Engineer: The surface our antibody Fv covers is a patch of helices and loops, with hydrophobic side chains bordered by mostly acidic ones. It belongs to a CdiI immunity protein domain-containing protein from Erwiniaceae.

The target sequence is: MNKSYKNTGTLIRVFFGQDYDLFGETVEEILDSYLETENPKTAAKVCQEAEYLLSLNDQALTEAFESISQGEFYPEPWGETARTFLEKIKSHLSARL

The starting heavy and light chains are: VH: QVQLQESGPGLVKPSETLSLTCTVSGFDISKNSWHWVRQAPGKGLEWLGVIGVKGRTKYNTPFTSRLTISVDTSKNQFSLKLSSVTAADTAVYYCARLYFYPMDHWGQGTLVTVSS VL: EIVLTQSPDFQSVTPKEKVTITCRASQSVGDYLHWYQQKPDQSPKLLIKHASELLSGIPSRFSGSGSGTDFTLTINSLEAEDAATYYCQQSVGGIRTFGQGTKLEIK

Analyst: Every structure and binding change here is computed, reflecting how a model judges each variant's interface, and none is measured. Numbering runs sequentially along each chain, without an antibody scheme.

Engineer: What happens with G to D at position 52 of the heavy chain, in CDR-H2?

Analyst: The glycine only grazes target L22. With aspartate, the design is a poorer predicted binder, so the start remains the running best. No reliable pose emerges, but a side chain may be hard to fit here, especially an acidic one near target D21.

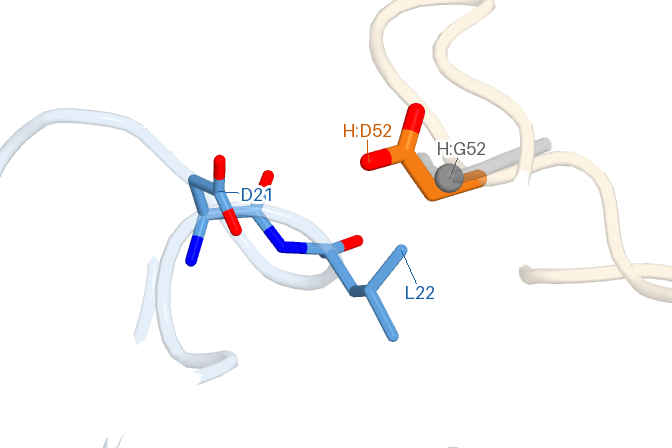
G to D at heavy position 52 near target D21 and L22, with the old residue gray, the new one orange and target residues blue. Each close-up shows one of several predicted models, with close polar atoms joined by dashes; the text goes by what most predictions agree on, which may be fewer bonds.

Engineer: And K to R at heavy position 54, in the same loop?

Analyst: The lysine lies against target E29 and forms a salt bridge with it. Arginine gives a comparable predicted binder, and lysine stays. The arginine's placement is uncertain, though keeping the positive charge plausibly preserves the attraction.

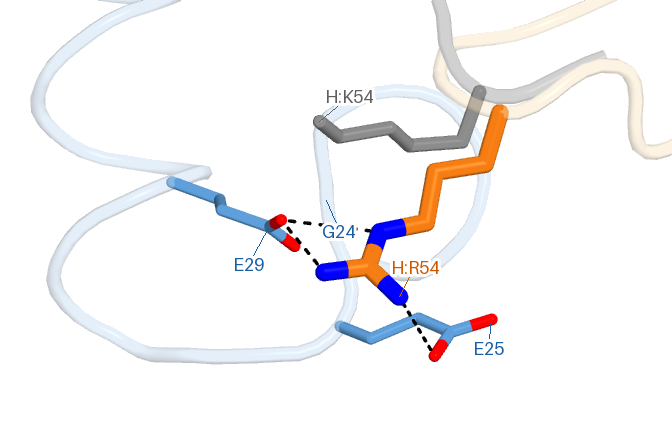
K to R at heavy position 54, with target G24, E25 and E29.

Engineer: What about F to M at heavy position 100, in CDR-H3?

Analyst: The phenylalanine rests on target V14 and F15. Predicted binding is about the same, so the replacement is not kept. Methionine touches both residues and adds target T10, while light Y32 changes how it hydrogen-bonds to target R13. A flexible hydrophobic chain can apparently stand in for the ring.

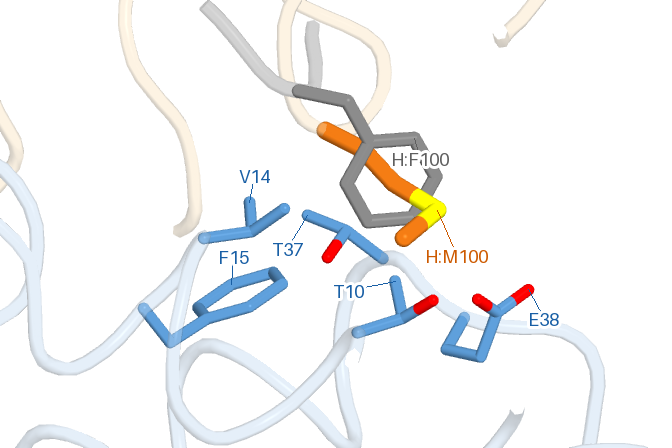
F to M at heavy position 100, with target T10, V14 and F15.

Engineer: How does R to D at heavy position 56 fare?

Analyst: This CDR-H2 arginine leans on target D21 and pairs with its charge. The design is a poorer predicted binder, and arginine stays. There is no dependable pose to inspect, but reversing the charge probably turns attraction into repulsion.

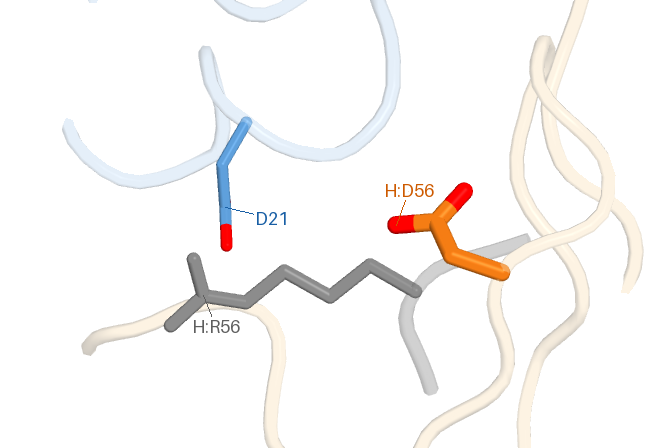
R to D at heavy position 56, with target D21.

Engineer: What does S to P at heavy position 33 do, in CDR-H1?

Analyst: The serine hydrogen-bonds to the backbone of target L22. Proline makes a better predicted binder, which becomes the running best. Its ring gives up that bond and nestles against target L22 and F23. Covering these hydrophobic side chains seems worth more than the polar contact, and proline may also steady the loop.

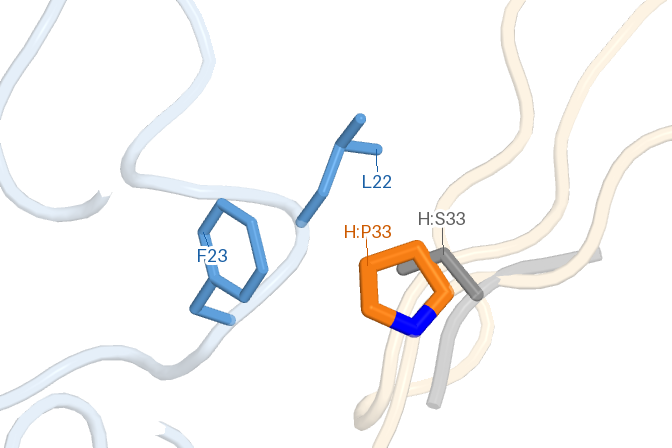
S to P at heavy position 33, with target L22 and F23.

Engineer: With that proline carried forward, what about G to R at heavy position 52?

Analyst: The glycine still just brushes target L22. This design is a far poorer predicted binder and is dropped. It has no trustworthy pose. Since both an acidic and a basic replacement do badly, lack of room or a need for glycine's backbone freedom is a likelier explanation than charge.

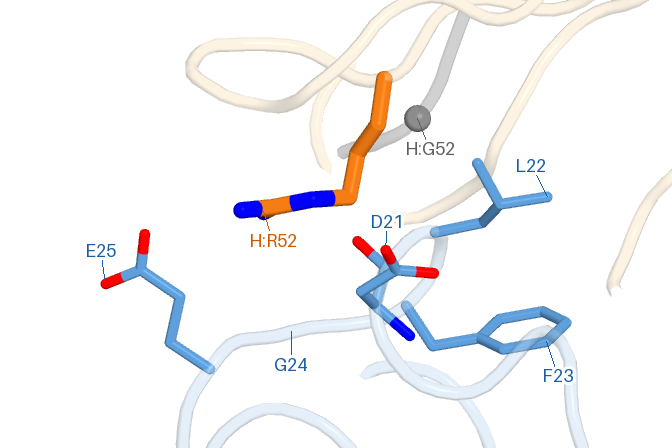
G to R at heavy position 52, laid onto the earlier design's pose, with target D21 through E25.

Engineer: In the light chain, what comes of R to K at position 96?

Analyst: This CDR-L3 arginine pairs with target D19 in the starting design but has no consistent contact in the running best. The design is a similar predicted binder, so arginine remains. Lysine forms a salt bridge with target D19, and heavy F100 gains contact with target V14. Those contacts bring no clear benefit, perhaps because either base can offset the nearby acid.

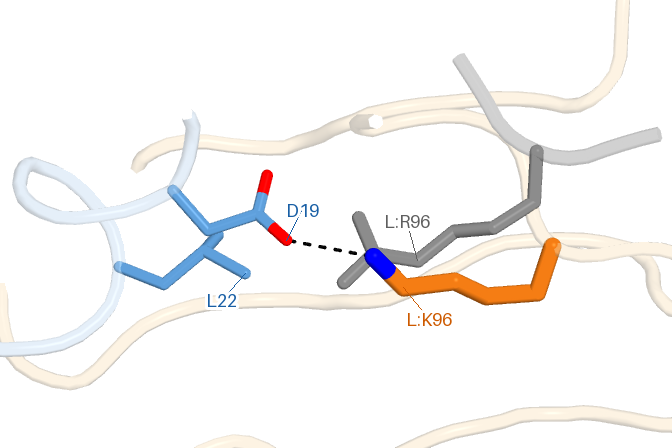
R to K at light position 96, with target D19 and L22.

Engineer: And P to G at heavy position 102, in CDR-H3?

Analyst: The proline has no lasting contact with the target. Glycine yields a far better predicted binder and joins the running best. It makes no steady contact either, but the pose shifts. Heavy K54 now lies against target E29, heavy K58 hydrogen-bonds to the backbone of target Q18, and heavy L98 meets target F23, while heavy Y101 leaves target E38. Removing proline's constraint may let the loop, and the binder with it, settle more closely.

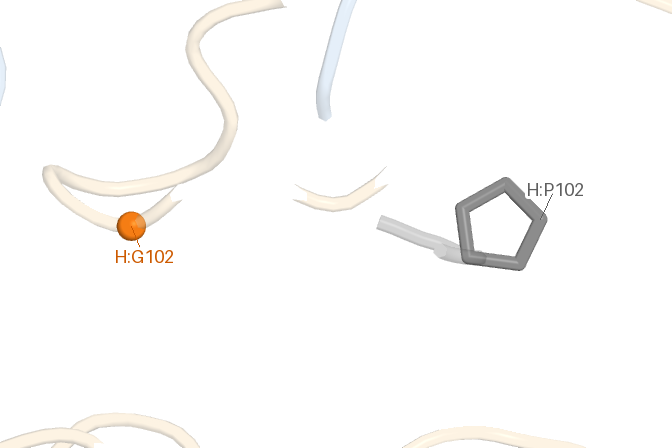
P to G at heavy position 102, with the old binder laid onto the new pose and no target residue near enough to draw.

Engineer: What follows from P to E at heavy position 33?

Analyst: The proline covers target L22 and F23. The result is a far poorer predicted binder, so proline stays. Glutamate cannot be placed with confidence, but pressing a charge against hydrophobic residues on an already acidic surface is probably costly.

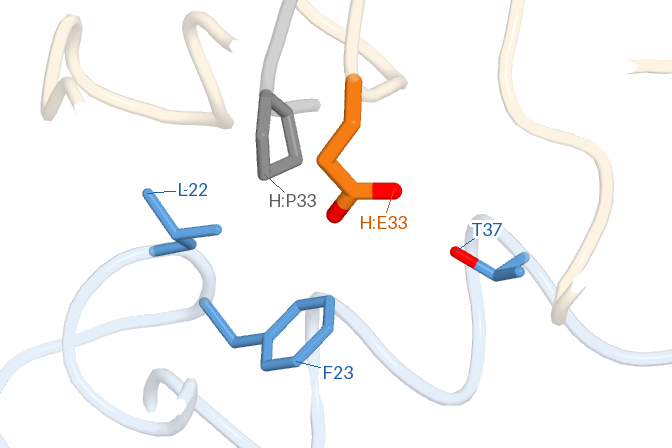
P to E at heavy position 33, with target L22, F23 and T37.

Engineer: Next door, how about N to L at heavy position 32?

Analyst: The asparagine makes only glancing contact with target T37. The design is neither a better nor a poorer predicted binder, and asparagine is retained. Leucine reaches target S33 and E36, polar residues that may offer little reward for a hydrophobic side chain.

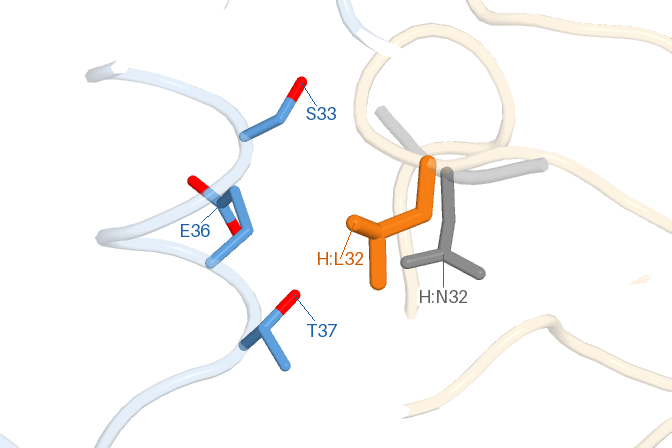
N to L at heavy position 32, with target S33, E36 and T37.

Engineer: What is the effect of Y to H at heavy position 101?

Analyst: This CDR-H3 tyrosine hydrogen-bonds to the backbone of target V14 and touches target V14, D19 and F23. Histidine gives a better predicted binder and is carried forward. It keeps only the packing against target V14, while heavy F100 gains target T10 and light Y32 hydrogen-bonds to target E72. The smaller ring may help its neighbours fit, outweighing its own lost contacts.

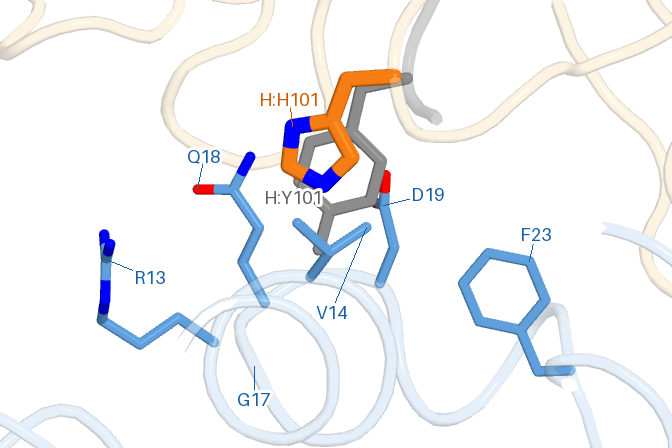
Y to H at heavy position 101, with target V14, D19 and F23.

Engineer: And V to Y at heavy position 53, in CDR-H2?

Analyst: The valine sits against target F23 and shares a backbone-to-backbone hydrogen bond with target L22. This design is a poorer predicted binder, so valine stays. Tyrosine keeps both contacts, spreads over target L22, G24, E25 and E29, and hydrogen-bonds to that last glutamate. However, heavy K54 switches its salt bridge from target E29 to E25, and heavy R56 trades its bridge with target D21 for a bond to that residue's backbone. Disturbing these charge pairs may cost more than the ring adds.

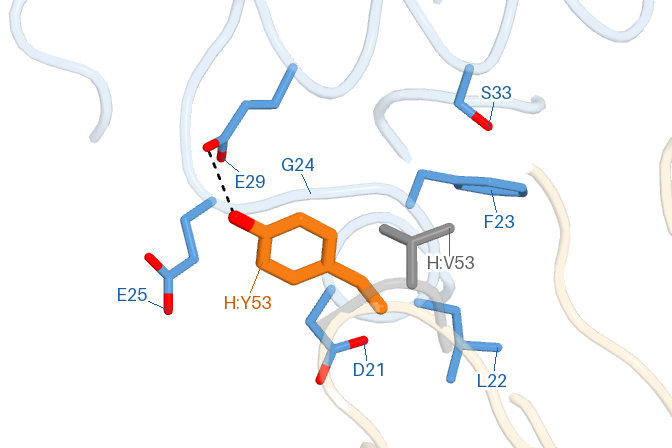
V to Y at heavy position 53, with target D21, L22, F23, E25 and E29.

Engineer: How does P to F at heavy position 33 compare?

Analyst: Again the proline rests on target L22 and F23. Phenylalanine makes a far poorer predicted binder and is set aside. No convincing pose is available, but hydrophobicity alone seems insufficient. The site probably favors proline's compact size or backbone shape.

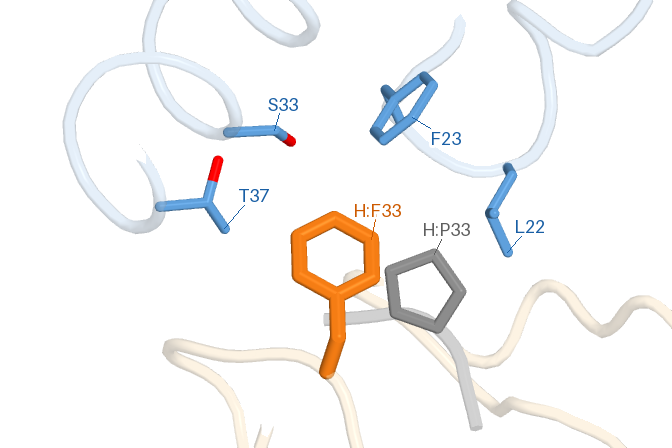
P to F at heavy position 33, with target L22, F23, S33 and T37.

Engineer: What about K to Y at heavy position 31, also in CDR-H1?

Analyst: The lysine lies along target E36. The design is a far poorer predicted binder, and lysine remains. Tyrosine touches target D32 and E36, and its backbone hydrogen-bonds to target S33. Meanwhile heavy K58 loses its bond to target Q18, and heavy F100 loses target F15 and T37. The ring may nudge the binder off these contacts, and removing a positive charge beside acids could add to the cost.

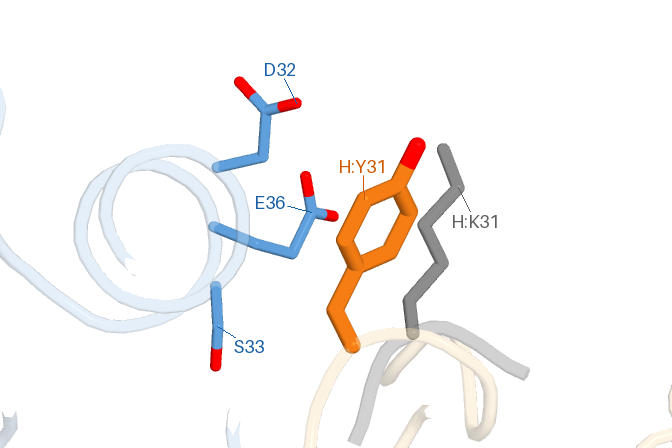
K to Y at heavy position 31, with target D32, S33 and E36.

Engineer: And Y to D at heavy position 99, in CDR-H3?

Analyst: The tyrosine leans against target T37. Aspartate gives a poorer predicted binder and is not kept. It finds no stable partner, although light Y32 gains a hydrogen bond to the backbone of target R13. Lost packing and an added negative charge near an acidic surface are both plausible causes.

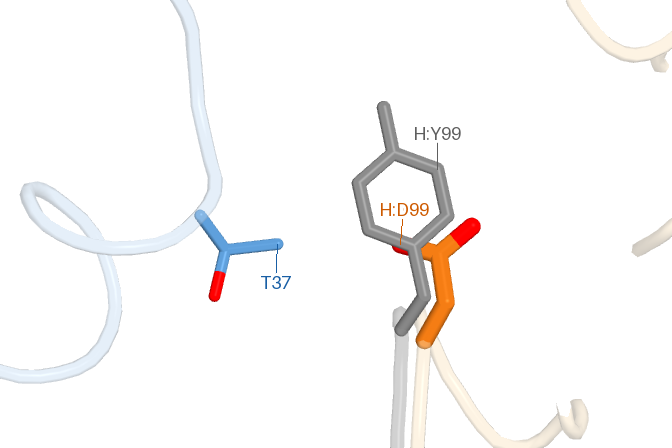
Y to D at heavy position 99, with target T37.

Engineer: What happens with H to K at heavy position 101?

Analyst: The histidine touches target V14. With lysine, the design is a better predicted binder and becomes the running best. Lysine preserves that contact and adds a salt bridge with target D19. Its hydrocarbon stem and charged tip seem well matched to a spot where hydrophobic and acidic surfaces meet.

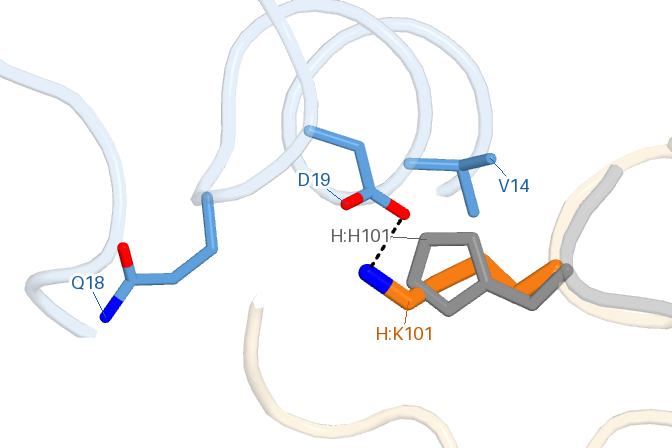
H to K at heavy position 101, with target V14, Q18 and D19.

Engineer: Which design is best overall?

Analyst: The one carrying S to P at position 33, Y to K at position 101 and P to G at position 102, all in the heavy chain. It is a far better predicted binder than the start, with a confidently modelled interface.

Its sequence is: VH: QVQLQESGPGLVKPSETLSLTCTVSGFDISKNPWHWVRQAPGKGLEWLGVIGVKGRTKYNTPFTSRLTISVDTSKNQFSLKLSSVTAADTAVYYCARLYFKGMDHWGQGTLVTVSS VL: EIVLTQSPDFQSVTPKEKVTITCRASQSVGDYLHWYQQKPDQSPKLLIKHASELLSGIPSRFSGSGSGTDFTLTINSLEAEDAATYYCQQSVGGIRTFGQGTKLEIK

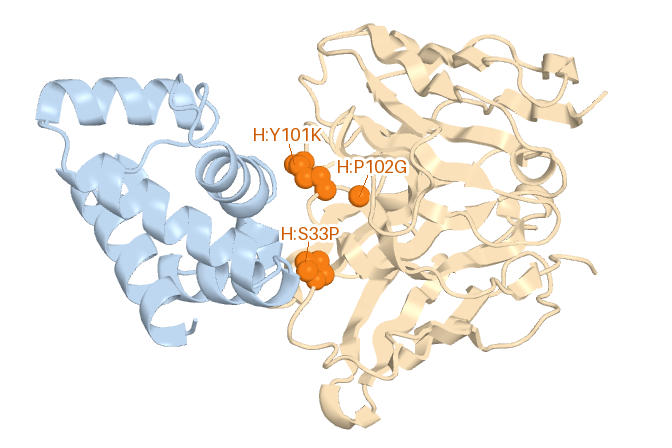
The whole final complex, with the target pale blue, the binder pale orange and side chains that differ from the start as orange spheres.

Engineer: So what does this target want from a binder?

Analyst: The predictions favor snug hydrophobic cover for target L22 and F23, supplied by heavy P33, V50, V53 and L98. Beside that, heavy position 100 accepts phenylalanine or methionine against target V14 and F15, and heavy Y99 covers target T37.

Around this core they favor positive side chains. Heavy K54 pairs with target E29, heavy R56 and K58 with target D21, and heavy K58, heavy K101 and light R96 with target D19. Glycine is preferred at heavy positions 52 and 102, probably for room or flexibility.

They argue against acidic replacements at heavy positions 33, 52, 56 and 99, and against large aromatic rings at heavy positions 31, 33 and 53, even where a ring adds contacts of its own.